A phenylalanine on a strand, with acidic residues and a proline-containing loop nearby, marks this site on the target, a bacterial nucleotidyltransferase. The binder is a helical miniprotein of 72 residues.

Target sequence: MNMPYGLLERDLEHILAAVKSLPEISQLVLFGSRAKGNFKTGSDVDLAIKGAEVNYETALKLAEILNEEKPLPYFFDVVHYEGVTEPRLIEHIDRVGVVLYSKDALRK

Starting binder: MSIEETKERLRLLLRMYAEFPENAKEIRNGIAGVAYEPGMPPFIFKKQVKLVENGRLEDAEKLLDEYFKSIQ

Predicted structure:
Amino acid sequence: MNMPYGLLERDLEHILAAVKSLPEISQLVLFGSRAKGNFKTGSDVDLAIKGAEVNYETALKLAEILNEEKPLPYFFDVVHYEGVTEPRLIEHIDRVGVVLYSKDALRK
Amino acid sequence: MSIEETKERLRLLLRMYAEFPENAKEIRNGIAGVAYEPGMPPFIFKKQVKLVENGRLEDAEKLLDEYFKSIQ
Repeated sequence: MNMPYGLLERDLEHILAAVKSLPEISQLVLFGSRAKGNFKTGSDVDLAIKGAEVNYETALKLAEILNEEKPLPYFFDVVHYEGVTEPRLIEHIDRVGVVLYSKDALRK
Repeated sequence: MSIEETKERLRLLLRMYAEFPENAKEIRNGIAGVAYEPGMPPFIFKKQVKLVENGRLEDAEKLLDEYFKSIQ
């Protein structure tokens, strides 16, 4: 099995389980060095979450689950996409972002 | 890298993490990268990071020493 973005298949399962435990999240997007393919062993996993009911607290809770509760050998940074105001970050996520999960895709 | 070299590198990174909050993300990523090679369980190095964030560097270093003693 290909291990894209330096993430093990089991680790992706843990990430998705955490995301699904917060049902307000409608989409999960990988960005940063792992999405670009220029990551190092210790690189963060940079995640953007989207959803009409998602807010700053949603992002903090997801980060807490991934960083402290799951047995994952990575540190996670989670941003609330709709709350990002830095134009360079928005452009980066839009350009290189990889959709890892979409609630609507599962329903259609 | 030897076990002793890995332990000392992690010790330095934990101390840097406490001392240089402006570089916290890069230093934390370094901790994860160095801890990965000997297979240190994520709960261990993440606990070390949490202890340092709470001002408990001495406890993080103690945990480091205890872990490496346990695998030798």

Nothing here is measured: all structures and effects on binding are computed predictions.

The binder's second and third helices meet around that phenylalanine, target Phe75. Helix 2 also faces the target loop from Thr41 to Asp44, while helix 3 faces target Asn67 to Tyr74. Every replacement is in the binder, and each mutant is made from and compared with the current lead, initially the starting design.

## Mutant 1

What do Y36H, F45I, K46L and K50R do?

Result: Predicted binding is reduced. In the current lead, Tyr36 rests on target Thr41, Phe45 lies against target Pro73 and Phe75, and Lys50 pairs with target Glu68. Binder Lys46 hydrogen-bonds to the backbone of target Asn67, Leu72 and Tyr74, which a leucine side chain cannot do. That may matter, but the mutant has no reliable modelled placement.

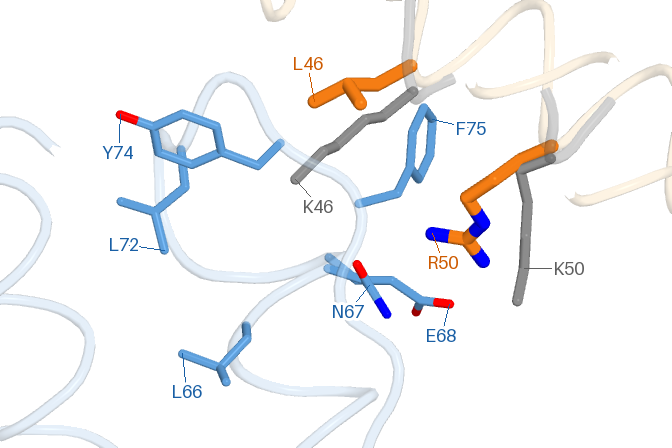
K46L and K50R overlaid on the earlier pose, with old side chains gray, new ones orange and target residues, including Glu68 and Phe75, blue. Only one of the repeated predictions is pictured each time, with dashes for its possible hydrogen bonds; some don't hold up in repeat predictions, and the text doesn't count them.

## Mutant 2

How do N29F, A32Q, P42W and K46W fare?

Result: The calculation disfavors them. Binder Asn29 lies against target Gly42 and Ser43, Ala32 against target Phe75, and Pro42 against target Pro71 to Pro73. All the replacements add bulk, so crowding is plausible, though the new contacts are uncertain.

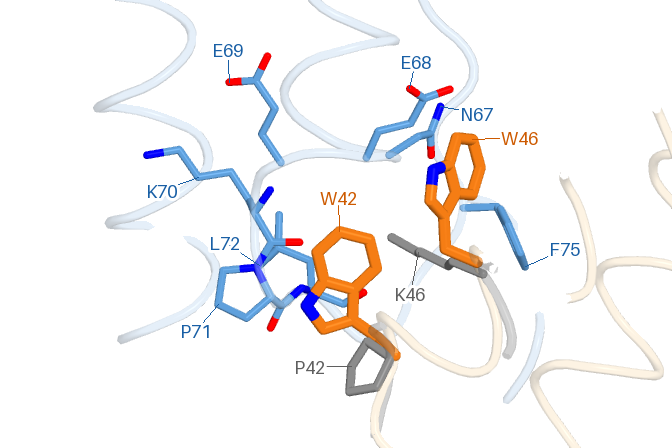
P42W and K46W on the earlier pose, near target Pro71, Leu72 and Phe75.

## Mutant 3

What follows from K25G, R28T, F45L and K46N?

Result: Predicted affinity falls. Binder Lys25 and Arg28 both form salt bridges with target Asp44 and Asp77, while binder Arg28, Phe45 and Lys46 touch target Phe75. Shorter side chains may not reach these partners, but no dependable complex emerges to show which change matters.

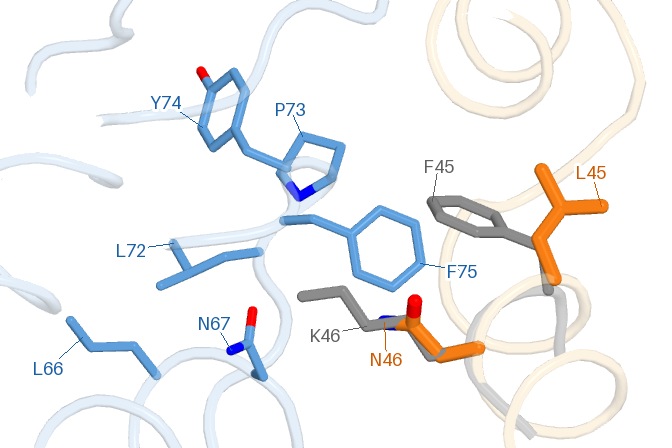
K46N and F45L on the earlier pose, beside target Pro73, Tyr74 and Phe75.

## Mutant 4

What is the effect of N29Q, G30E, F43L and Q48M?

Result: Predicted binding is improved, and this mutant becomes the current lead. Gln29, a methylene longer than asparagine, keeps the contact with target Gly42 and Ser43 and reaches target Asp44, hydrogen-bonding to its backbone. Leu43 meets target Pro71, where phenylalanine had no lasting contact.

Glu30 only grazes target Lys40, and position 48 still has no steady partner. Binder Lys46 shifts a backbone bond from target Asn67 to Leu66. The added contacts of Gln29 and Leu43 could explain the gain, but neither is tested alone.

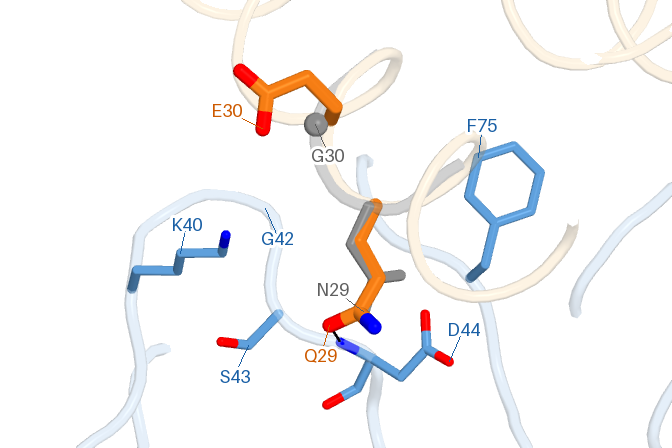
N29Q and G30E with target Lys40, Gly42, Ser43 and Asp44.

## Mutant 5

How does the model judge E30D, Y36E, V49I and K50T?

Result: It finds binding much less likely and gives no trustworthy pose. Threonine cannot reproduce the salt bridge from Lys50 to target Glu68, glutamate removes the ring lying on target Thr41, and isoleucine enlarges Val49 beside target Phe75. Any of these could contribute.

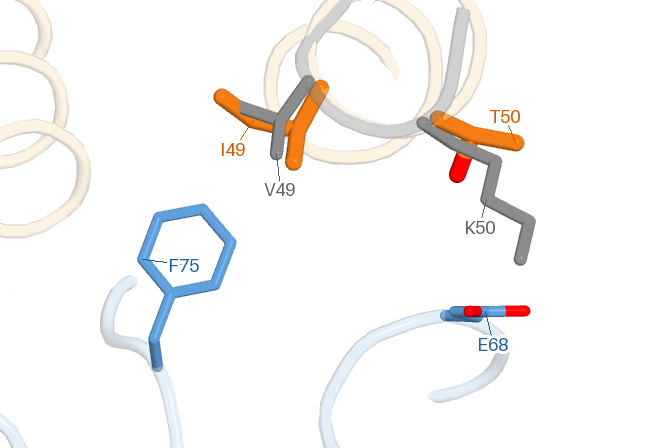
K50T and V49I on the earlier pose, facing target Glu68 and Phe75.

## Mutant 6

What happens with K25N, F45I and K46Y?

Result: Predicted affinity falls sharply. The slender binder Lys46 bonds to the backbone of target Leu66, Leu72 and Tyr74, an arrangement tyrosine probably cannot copy. F45I also takes an aromatic neighbor from target Phe75. The mutant's own contacts are unresolved.

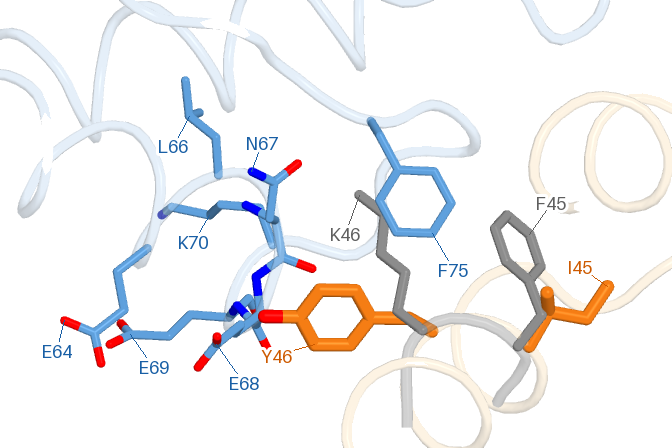
K46Y and F45I on the earlier pose, near target Leu66, Asn67 and Phe75.

## Mutant 7

Where do R28N, Q29V and K46I take the design?

Result: Predicted binding is greatly reduced, with no clear docking. Arg28 loses the charge that pairs with target Asp44 and Asp77, while Gln29 and Lys46 give way to side chains unable to hydrogen-bond. Losing these polar links together is a likely cause.

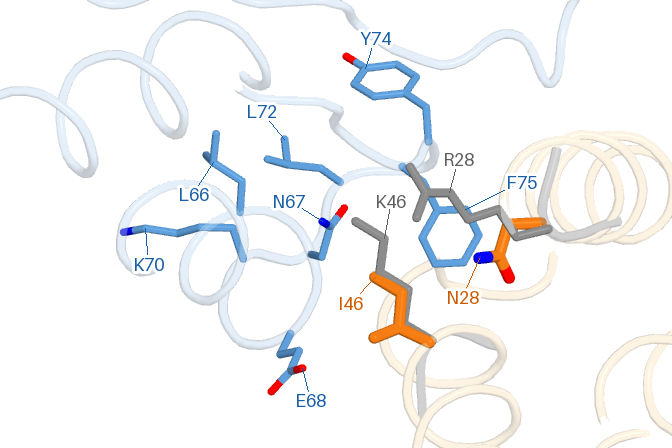
K46I and R28N on the earlier pose, with target Leu72, Tyr74 and Phe75.

## Mutant 8

Do K25H, G33S, Y36T and K50H help or hurt?

Result: The calculation strongly disfavors the set and cannot place it reliably. Binder Gly33 skims target Thr41 and Gly42, perhaps leaving little room for serine. The contacts of Lys25 with the target aspartates, Tyr36 with target Thr41 and Lys50 with target Glu68 are also at stake, so the cause remains open.

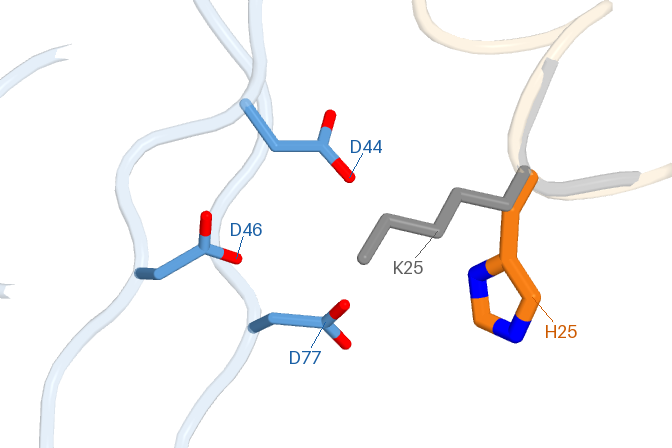
K25H on the earlier pose, beside target Asp44, Asp46 and Asp77.

## Mutant 9

What comes of M16K, Q29N, L43K and F45Y?

Result: Predicted affinity falls, and the pose is uncertain. Returning to Asn29 probably shortens the reach toward target Asp44. Lys43 puts a charge where leucine meets target Pro71, and Tyr45 adds a hydroxyl near target Pro73 and Phe75. Met16, on binder helix 1, has no regular contact to lose.

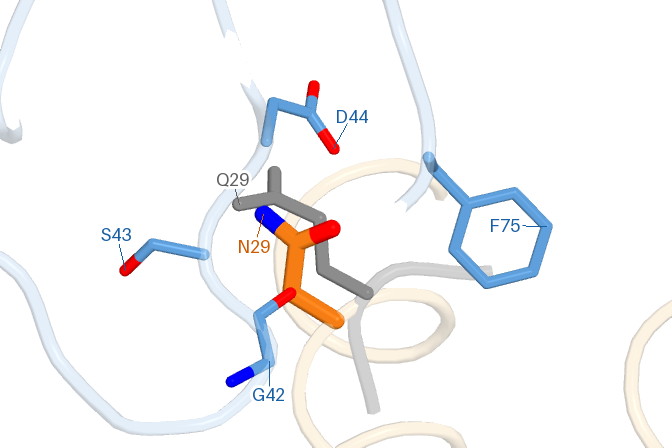
Q29N with target Gly42, Ser43 and Asp44.

## Mutant 10

How do A32W, P42Y and K46H compare with the current lead?

Result: By the model, the mutant is far less likely to bind. Large rings replace compact Ala32, against target Phe75, and Pro42, against target Pro71 to Pro73, while histidine lacks the reach of Lys46. Crowding and lost backbone bonds are reasonable inferences, with no firm structure to check them against.

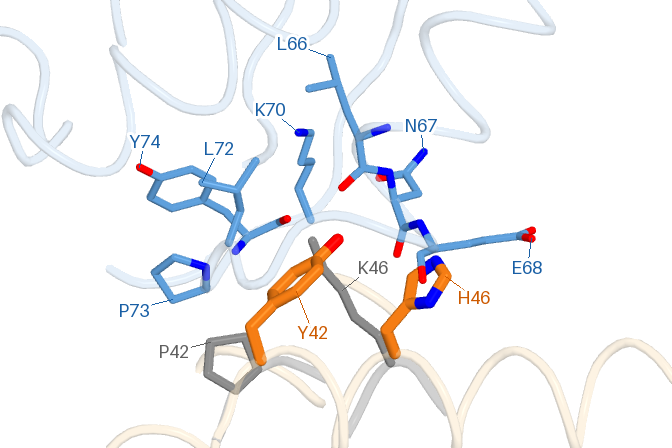
P42Y and K46H on the earlier pose, near target Leu72, Pro73 and Tyr74.

## Mutant 11

What changes with R28M, A32I and L43V?

Result: Predicted binding drops steeply, leaving no credible placement. Methionine keeps much of the length of Arg28 but offers the target aspartates no charge. Ile32 may crowd target Phe75, and Val43 may fall short of target Pro71.

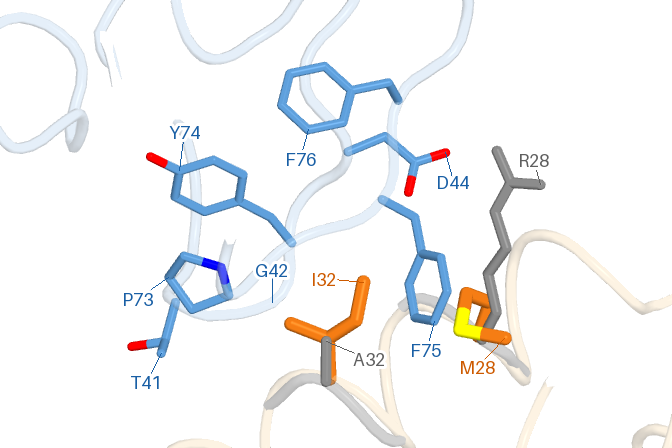
R28M and A32I on the earlier pose, with target Gly42, Asp44 and Phe75.

## Mutant 12

What does R28Y do alone?

Result: Predicted affinity falls a long way, and here a single replacement is responsible. Binder Arg28 both lies against target Phe75 and forms salt bridges with target Asp44 and Asp77. Tyrosine could supply packing but no positive charge. Although its pose is undetermined, the outcome suggests that this spot needs arginine's charge, its flexible shape or both.

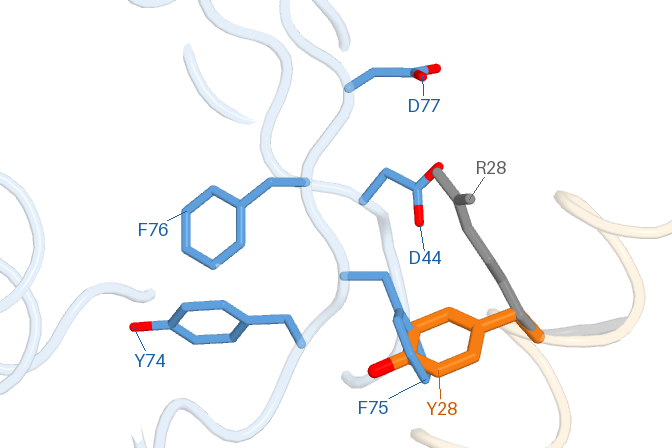
R28Y on the earlier pose, among target Asp44, Phe75 and Asp77.

## Mutant 13

How do L14I, Q29N, G33S and L43K turn out?

Result: They are heavily disfavored by the calculation, with no settled pose. As in mutant 9, Q29N and L43K may weaken contacts with target Asp44 and Pro71. The larger loss here could reflect Ser33 pressing on target Thr41 and Gly42, although the mutants also differ elsewhere, including L14I away from the interface.

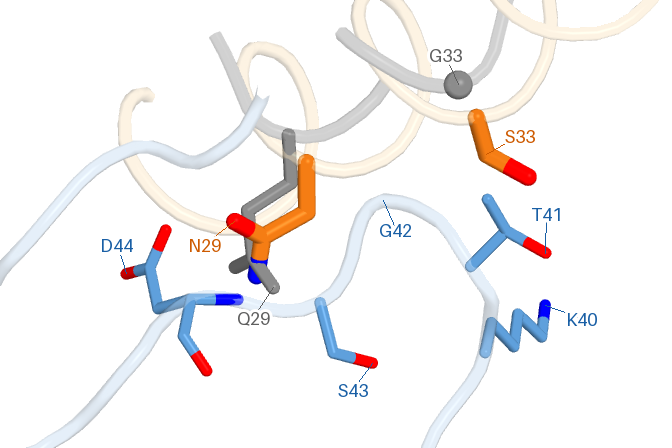
Q29N and G33S beside target Lys40 through Asp44.

## Mutant 14

What is predicted for R15K, Q29G, E30A and A32V?

Result: Modelled binding is reduced. Gly29 merely brushes target Gly42, giving up glutamine's contacts with target Ser43 and Asp44. Ala30 loses a faint touch on target Lys40, and position 15 stays out of steady contact.

Val32 reaches target Gly42 as well as Phe75, but binder Phe45 loses its hold on that ring, and Tyr36 moves from target Thr41 to Pro73. The missing glutamine and the rearranged packing may both contribute.

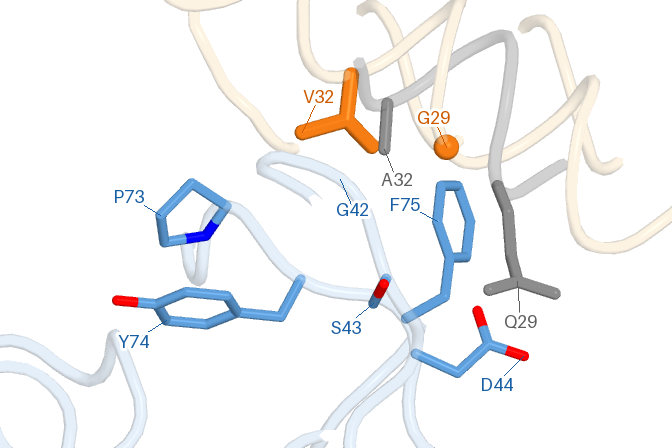
A32V and Q29G with target Gly42, Asp44, Pro73 and Phe75.

## Mutant 15

What about K25F, Q29Y, G33E and K46H?

Result: The model rates binding less likely, without a definite pose. Tyr29 and Glu33 bring bulk to positions beside target Gly42, and His46 probably cannot match lysine's backbone bonds. K25F removes salt bridges to the target aspartates, but its own effect cannot be separated.

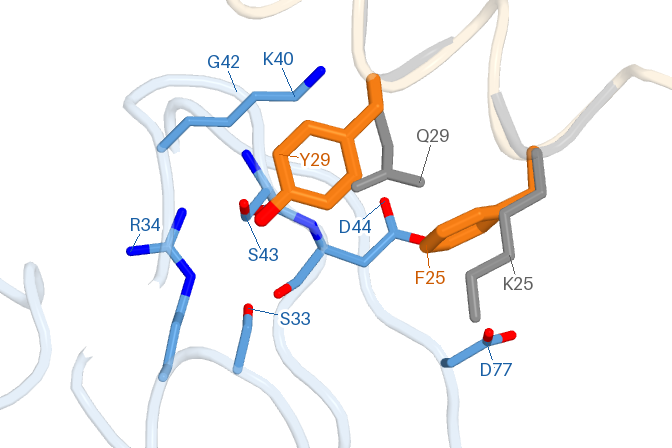
K25F and Q29Y on the earlier pose, near target Gly42, Asp44 and Asp77.

## Mutant 16

How does the design respond to R28V, E30D, Y36T and L43F?

Result: Predicted binding is much reduced, and the new contacts cannot be assigned. Valine lacks the charge and reach that Arg28 offers the target aspartates, a likely cost given mutant 12. Shrinking Tyr36 at target Thr41 and restoring Phe43 near target Pro71 may add to it.

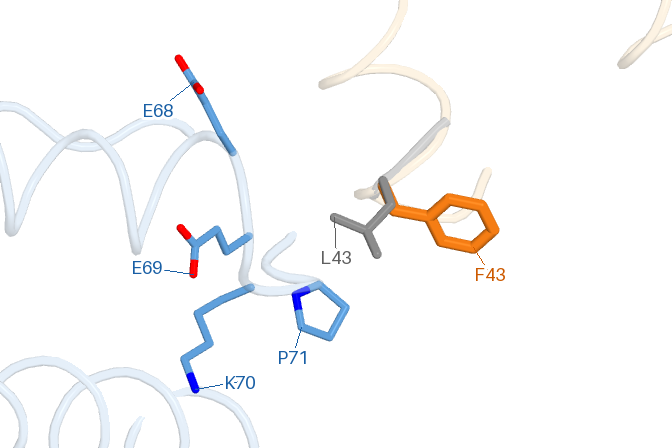
L43F on the earlier pose, beside target Glu68 through Pro71.

## Mutant 17

What do F20H, P38F and E53K bring?

Result: Predicted affinity rises, and all three pass into the current lead. These positions, in a loop, helix 2 and helix 3 respectively, make no persistent target contact before or after.

Elsewhere, binder Glu37 gains a hydrogen bond to target Thr41, Tyr36 adds packing against target Pro73, and Gln29 bonds to the side chain of target Asp44 instead of its backbone. Binder Lys25 stops packing against target Asp44, and Arg28 loses its bridge to target Asp77. The effect appears indirect, and the contacts do not reveal which replacement causes it.

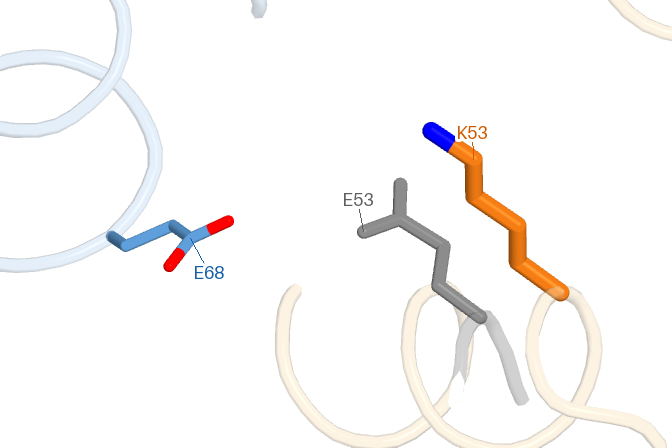
E53K shown with target Glu68.

## Mutant 18

What does K25D do alone?

Result: The calculation favors it, and it joins the current lead. Binder Lys25 forms salt bridges with target Asp44 and Asp77, whereas Asp25 has no stable target partner. The contacts therefore do not explain the gain. They do suggest that those bridges are dispensable, and that an attractive-looking charge pair need not be a net benefit.

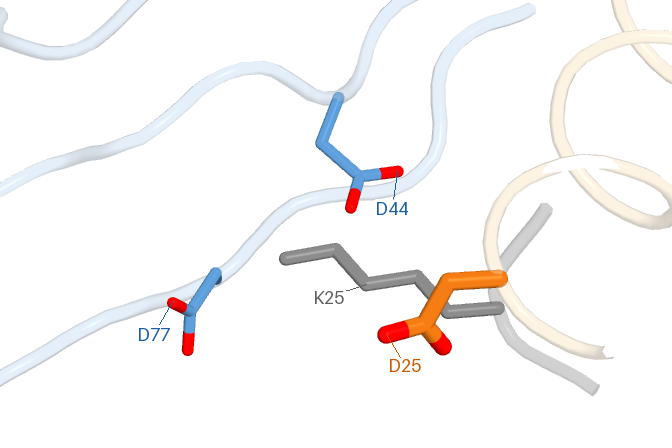
K25D with target Asp44 and Asp77.

## Mutant 19

How do Q29I, L43A, F45Y and K46G fare?

Result: Predicted affinity falls markedly, and no convincing complex forms. Glycine removes the Lys46 side chain, which in the current lead bonds to the backbone of target Asn67, Leu72 and Tyr74. Ile29 cannot keep glutamine's bond to target Asp44, Ala43 offers target Pro71 less surface, and Tyr45 adds polarity beside target Phe75. These costs may combine.

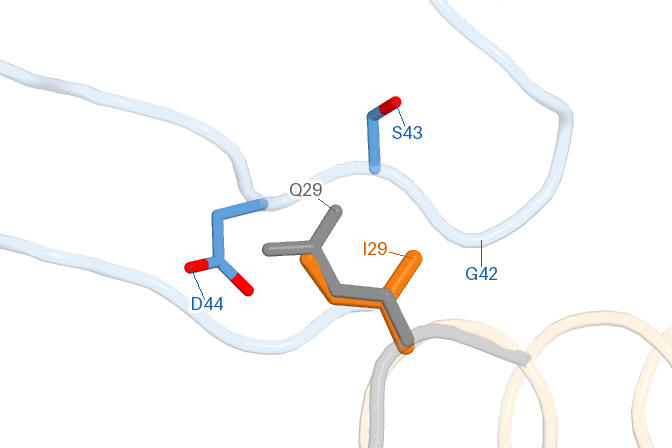
Q29I on the earlier pose, against target Gly42, Ser43 and Asp44.

## What this target wants

The best design overall is mutant 18, with predicted binding greatly improved over the start. It carries F20H, K25D, N29Q, G30E, P38F, F43L, Q48M and E53K.

Final binder: MSIEETKERLRLLLRMYAEHPENADEIRQEIAGVAYEFGMPPLIFKKMVKLVKNGRLEDAEKLLDEYFKSIQ

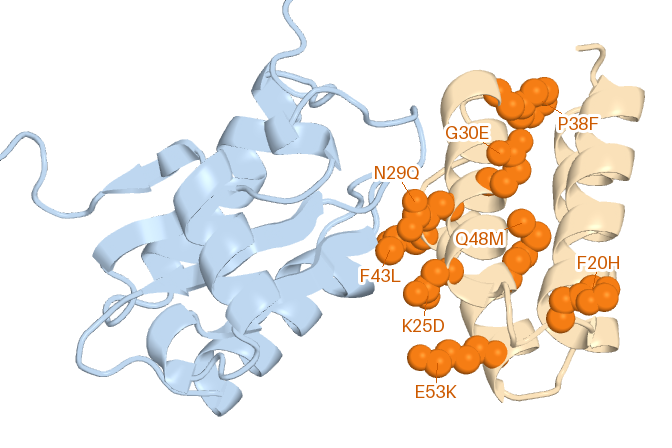
The whole final complex, with the target pale blue, the binder pale orange and side chains that differ from the start as orange spheres.

The predictions favor surrounding target Phe75 with a small Ala32, an aromatic Phe45, a compact Val49 and the long side chains of Arg28 and Lys46. Binder Arg28, which also pairs with target Asp44, has the most direct support. Binder Lys46 donates hydrogen bonds to the target backbone, and every mutant replacing it is disfavored, though always alongside other replacements.

On helix 2, the favored design offers Gln29's long amide to target Asp44, Tyr36's ring to target Thr41 and Pro73, and Glu37's hydrogen bond to target Thr41. On helix 3, nonpolar Pro42 and Leu43 cover the target loop around Pro71, and Lys50 complements target Glu68.

The predictions argue against replacing binder Arg28 or Lys46 and, more tentatively, against adding bulk at binder positions 32, 33 and 42. They also caution against matching every target acid with a base: arginine is favored at binder position 28, yet aspartate does better than lysine at position 25.